Minibinder mutations against an avidin family protein

The target is an avidin family protein from Pseudomonadota.

Target sequence: MARDRVLRRCVMNWIGTWRNQYGSTLSITDDKEGAIRGVFSTALQDSAFFGHDLPVSGVWFGDCINFAFGISNDRVTVICSFTGMLRDGKLQTVWHVVTSQAPRQGSRSSESGWAHAVQTNADTFERVAG

Starting binder sequence: SDDRRLTPEDLRELADYAENAVMLPEPEEVEEVVEEALGEADEEVVEELAEALEEEDSPEAVARALVRLNEEGKLTRSEAMKLARRLLKQPRF

All structures here are computed, and every statement about binding is a prediction from those models, not a measurement.

1. The Q90N mutant is predicted to lose much of its affinity for the target. Binder Gln90, in the C-terminal tail, packs against target Asp46 and forms backbone hydrogen bonds with Asp46 and Ala48. The shorter Asn keeps only the Ala48 bond, and binder Arg92 also stops packing on Asp46, suggesting a looser hold on this target loop.

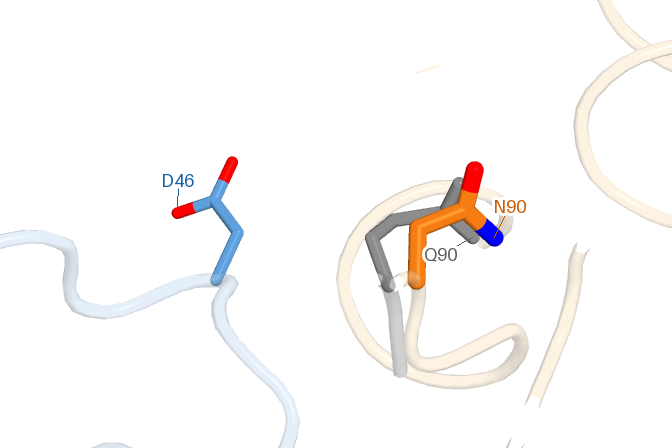
Q90N beside target Asp46, with the old side chain gray, the new one orange and target residues blue. The close-ups each come from a single predicted structure, whose polar contacts are dashed; the description keeps to bonds found in a majority of the models.

2. With V22I+F93M, binding rises, per the model. Binder Val22 only grazes the target, whereas the larger Ile packs against target Ala48. The binder's last residue, Phe93, sits in a hydrophobic pocket lined by target Phe40, Phe49, Phe69, Cys80, Phe82, Trp95 and Val97. Flexible Met reaches all but Val97 and adds a backbone hydrogen bond to target Thr42, alongside those to Asn20 and Ser24. Either mutation could be responsible, and both enter the incumbent, the best design so far.

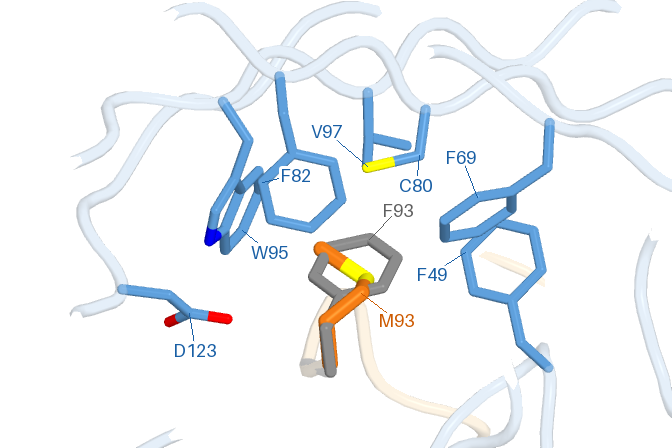
F93M among target Phe49, Phe69, Cys80, Phe82, Trp95 and Val97.

3. Modelled in complex with the target, M93I is seemingly a weaker binder than the incumbent. Ile touches the same pocket residues as Met but loses the backbone bond to target Thr42. Its branched side chain may seat the end of the binder less well.

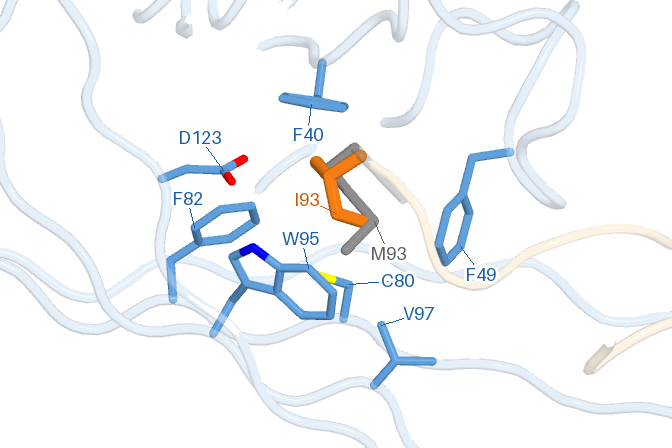
M93I with target Phe40, Phe49, Cys80, Phe82, Trp95 and Val97.

4. There is reason to expect that I22M+R92Y weakens binding. Binder Met22 reaches beyond target Ala48 to Val78 and Val97. Binder Tyr92 gives up arginine's salt bridge to target Asp46 and its packing on Leu44 and Asp46, resting against Trp95 instead. This mutant alone cannot show which change is costly.

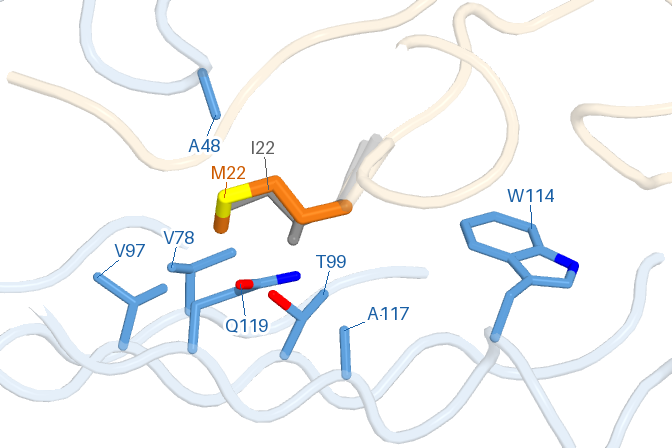
I22M near target Ala48, Val78, Val97 and Thr99.

5. For S58T, the predicted binding verdict is neutral. Binder Ser58, in a loop, only brushes target Ser109, while Thr, with its extra methyl group, packs on target Trp114. The added contact brings no evident benefit, and Ser stays.

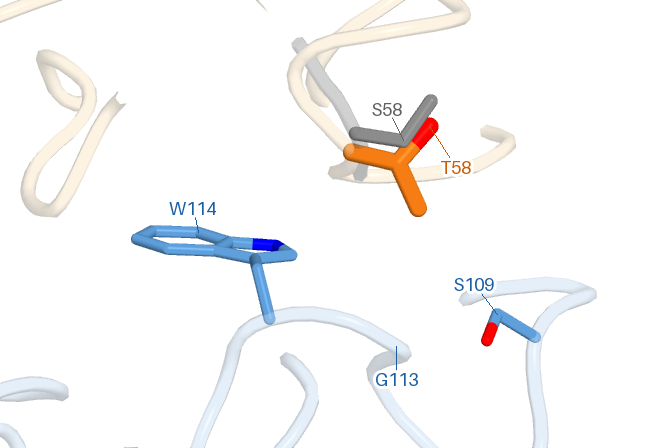
S58T near target Ser109, Gly113 and Trp114.

6. The P27V+L53M mutant is expected to roughly match the incumbent's affinity. Both binder positions lie in helices. Val27 loses proline's packing on target Arg104, while Met53 keeps leucine's backbone bond to it. Binder Glu26 also loses its Arg104 salt bridge and gains a hydrogen bond to target Asn73. The lost contacts appear dispensable or compensated, and neither mutation is kept.

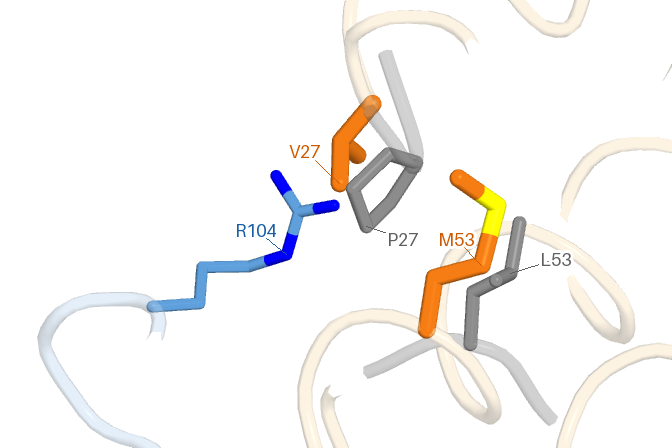
P27V+L53M with target Arg104.

7. With M23A+R85A, modelled binding drops. Binder Met23 packs from a loop onto Ile71 and Val76 of the target's strands, and Ala is too short to do so. Binder position 85, in the last helix, only skims target Gln45 and Asp46 as either Arg or Ala. The lost hydrophobic packing is the likelier cause, though it is not tested separately.

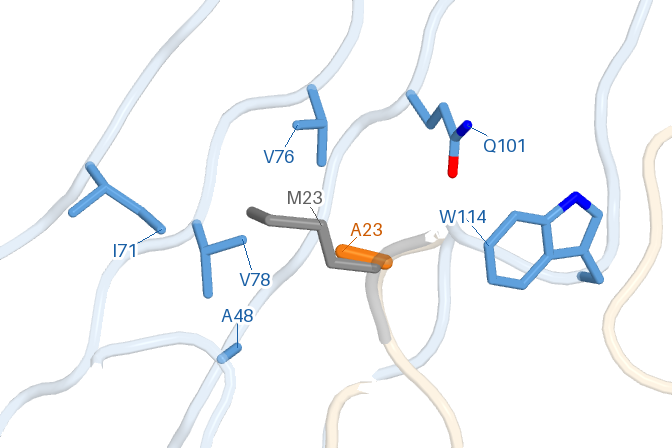
M23A near target Ala48, Ile71, Val76 and Trp114.

8. Modelled on its own, R92Y seemingly binds about as well as the incumbent. Binder Tyr92 again exchanges the contacts with target Leu44 and Asp46 for packing on Trp95, and keeps the backbone bond to Ser47. Aromatic packing may offset the missing salt bridge. This points to I22M, alone or in combination, as the liability in mutant 4. Arg92 stays.

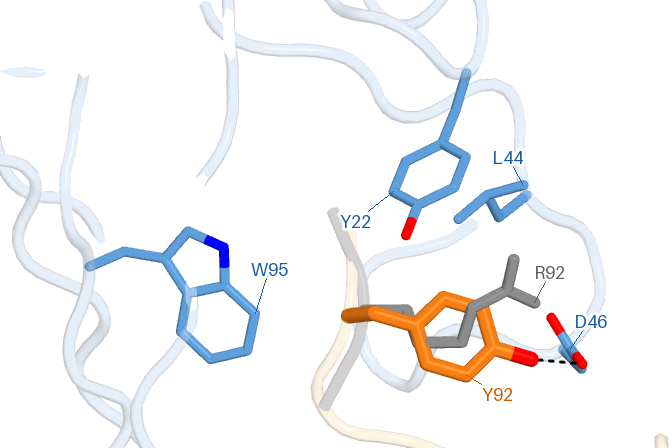
R92Y with target Tyr22, Leu44, Asp46 and Trp95.

9. R85N+Q90W can be expected to make binding much weaker. Binder Asn85 gains a hydrogen bond to target Asp46, and Trp90 keeps both backbone bonds but no longer packs on Asp46. Binder Tyr17 also loses its hydrogen bond and packing there. The bulky indole may disturb the group of side chains around this aspartate, although Asn85 could contribute.

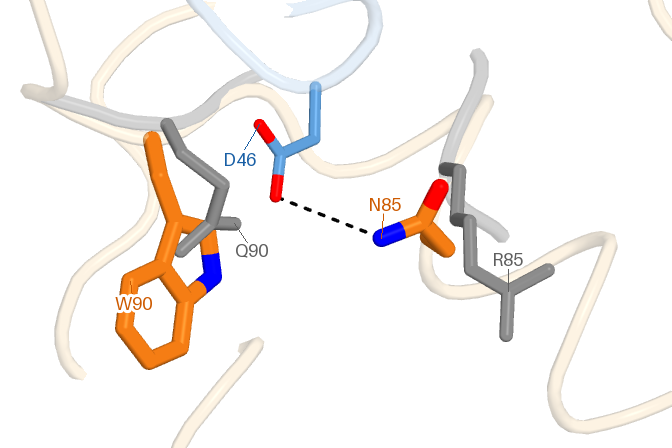
R85N+Q90W around target Asp46.

10. Looking at D57N+R86K, the predicted verdict is neutral. Binder Asp57, in a loop, forms salt bridges with target Arg75 and Arg104; uncharged Asn instead hydrogen-bonds to and packs on Arg75. Binder Lys86 loses arginine's hydrogen bond to target Gln45. New bonds elsewhere, to target Asn73, Asp74 and His116, may compensate. The incumbent is unchanged.

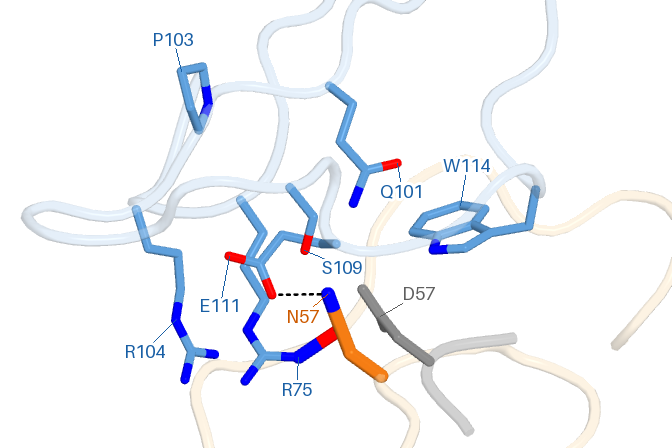
D57N near target Arg75, Arg104 and Trp114.

11. The K89Q+Q90A mutant is predicted to lose affinity. In the binder's tail, Gln89 keeps lysine's packing on target Ala48 but not on Ser47. Ala90 retains both backbone bonds but loses the packing on target Asp46. Backbone pairing alone therefore seems insufficient, with one or both of the original side chains adding to the grip.

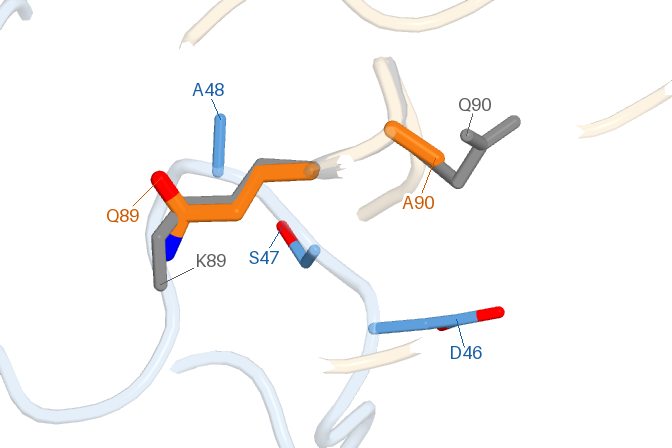
K89Q+Q90A along target Asp46, Ser47 and Ala48.

12. With E26R, binding rises, per the model. Binder Glu26, in a loop, forms salt bridges with target Arg75 and Arg104. Arg pairs with target Asp74 instead and packs along Arg75 despite their like charges. Other binder contacts with target Arg104 and Arg108 disappear, while binder Glu19, Ile22 and Met23 gain contacts with target His116, Val78 and Ala48, respectively. The charge reversal may let this stretch settle closer to the pocket. It joins the incumbent.

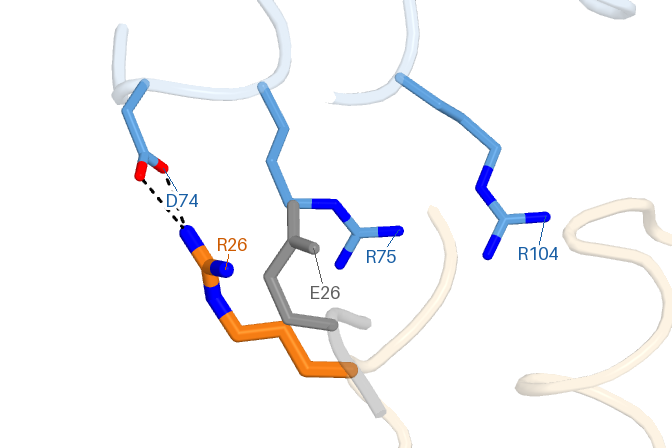
E26R with target Asp74, Arg75 and Arg104.

13. The E40T+L88M mutant, modelled with the target, is seemingly a stronger binder. Both binder positions lie in loops. Residue 40 has no lasting target contact before or after, and residue 88 only grazes target Asp46 as Leu or Met. The contacts do not explain the gain. Both mutations are carried forward.

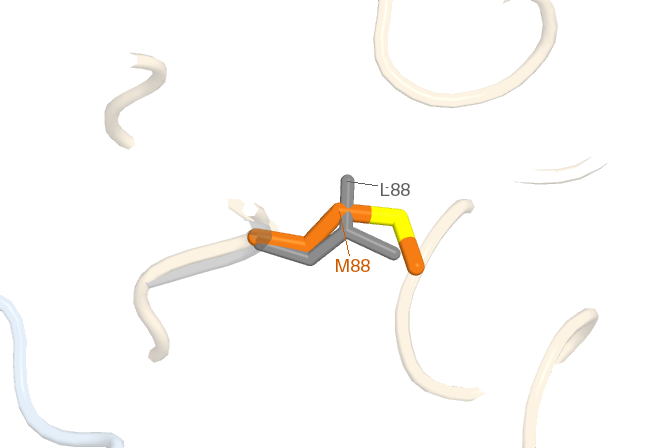
L88M, with no target residue close enough to be drawn.

14. There is reason to expect much weaker binding from I22V+R92H. In the incumbent, binder Ile22 packs on target Ala48, Val78 and Thr99, which the smaller Val only brushes. Binder His92 still packs on target Leu44 and Asp46 but replaces the salt bridge with a hydrogen bond. Binder Glu19 also loses a bond to target His116, and Met93 loses the packing on target Val97 that it has in the incumbent. Either mutation may contribute.

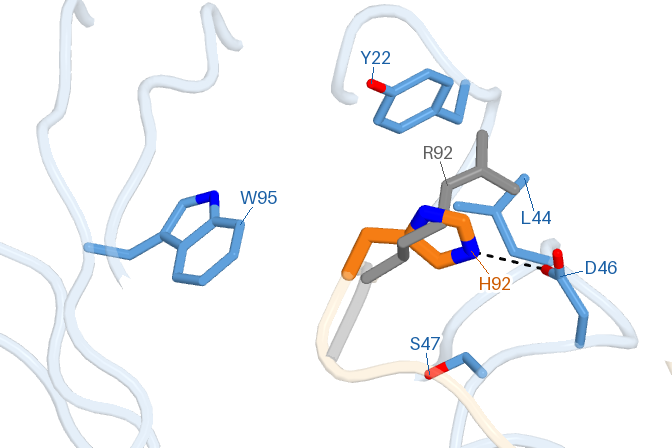
R92H with target Tyr22, Leu44, Asp46, Ser47 and Trp95.

15. For I22V+R26L, the predicted verdict is strongly unfavorable. Binder Val22 keeps only the packing on target Thr99. Binder Leu26 lies against target Asn73, Asp74 and Arg75 but cannot form a salt bridge. The bonds from binder Glu19 to target His116 vanish, as does binder Met23's packing on target Ala48, undoing much of what came with E26R.

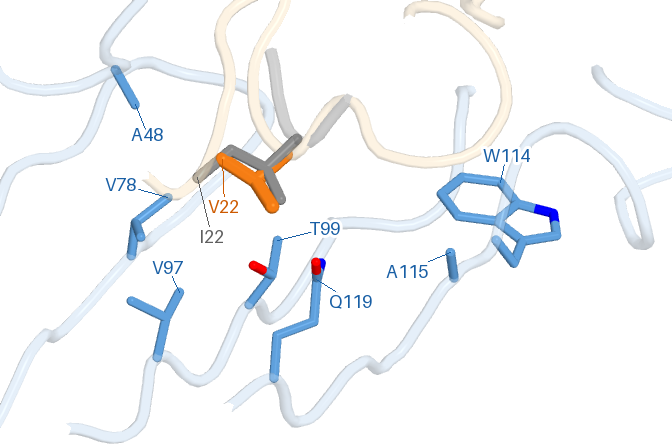
I22V near target Ala48, Val78 and Thr99.

16. The I22V+R92W mutant is expected to lose affinity. Binder Val22 again packs only on target Thr99, and binder Glu19 lets go of target His116. Binder Trp92 loses the salt bridge but hydrogen-bonds to target Asp46 and packs on Leu44, Asp46 and Trp95, which may explain a smaller loss than with His92. The recurring drop suggests that Val underfills its site, though I22V is never tested alone.

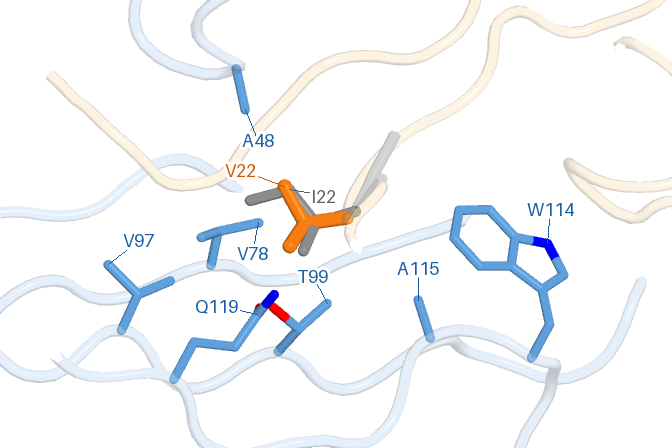
I22V with target Ala48, Val78, Val97, Thr99 and Trp114.

17. With N20R+M93N, modelled binding drops sharply. Binder Asn20, in the first helix, is only lightly in touch with the target, and Arg makes no lasting contact. Binder Asn93 loses packing on target Phe49, Phe69 and Val97, and its backbone bonds to target Asn20 and Ser24 give way to one with Ser47. A short polar side chain in a hydrophobic pocket is the likely main cost.

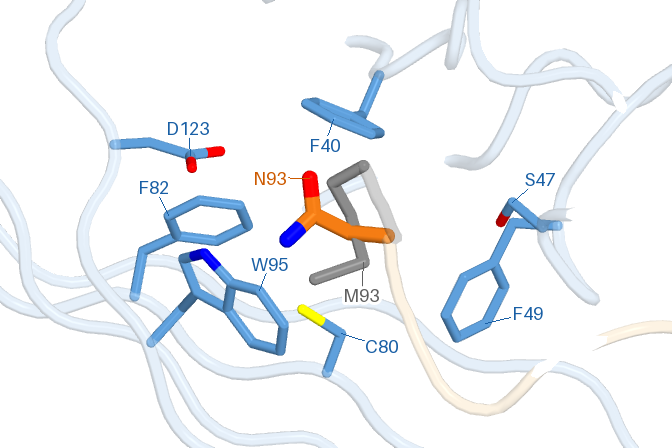
M93N among target Phe40, Ser47, Phe49, Cys80, Phe82 and Trp95.

18. Modelled in the complex, R85M+Q90Y is seemingly a far weaker binder. Binder Met85 packs on target Asp46 as Arg85 does in the incumbent, and Tyr90 keeps glutamine's contacts while adding a hydrogen bond to Asp46. However, binder Tyr17 loses its hold on that aspartate, and Arg92 stops packing on it. As in mutant 9, an aromatic residue at 90 may crowd its neighbours, though position 85 changes in both.

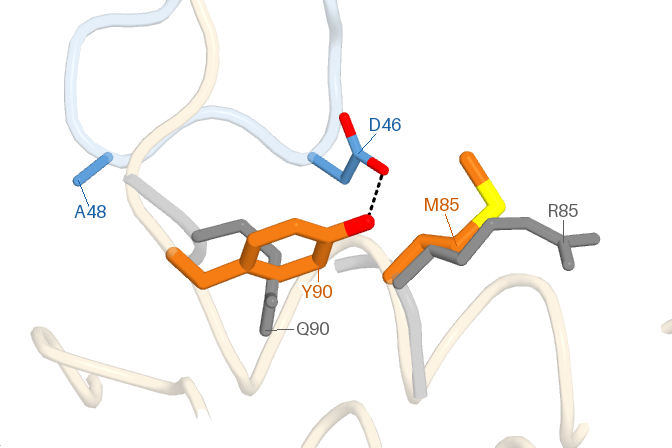
R85M+Q90Y beside target Asp46 and Ala48.

The best design overall is mutant 13, which carries V22I+E26R+E40T+L88M+F93M. It is predicted to bind far better than the starting design, and its interface is modelled with confidence.

Final binder sequence: SDDRRLTPEDLRELADYAENAIMLPRPEEVEEVVEEALGTADEEVVEELAEALEEEDSPEAVARALVRLNEEGKLTRSEAMKLARRLMKQPRM

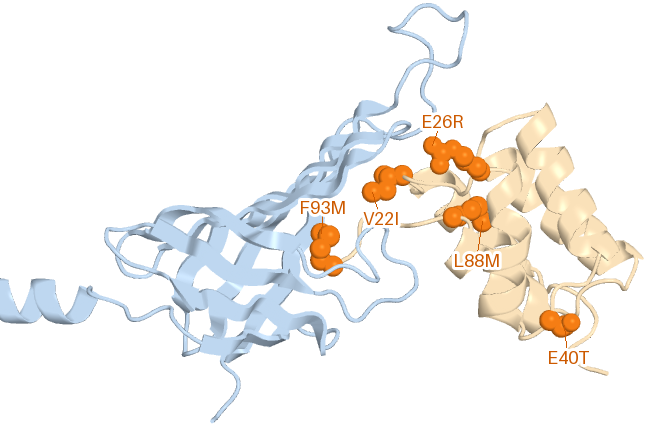
The final complex, with the target pale blue, the binder pale orange and side chains that differ from the start as orange spheres.

The predictions favor a binder whose tail fills the target's aromatic pocket with a flexible hydrophobic side chain at position 93. Met does better there than Ile, and polar Asn is best avoided. Just before it, the tail pairs with the target's Asp46 to Ala48 loop, with binder Tyr17, Arg85, Gln90 and Arg92 gathered around Asp46. Gln is preferred at 90, since every mutant with a shorter or aromatic replacement fares worse. Arg suits position 92, although Tyr is tolerated.

A second binder loop covers the neighbouring hydrophobic surface. The models favor Ile22, rather than Val or Met, against target Ala48, Val78 and Thr99, and Met23 against target Ile71 and Val76, though these preferences rest on paired mutations. At binder position 26 they favor Arg, which can pair with target Asp74, over Glu. Contacts with target Arg104 appear expendable, and extra contacts are not favored when they come at the cost of the pocket or the cluster around Asp46.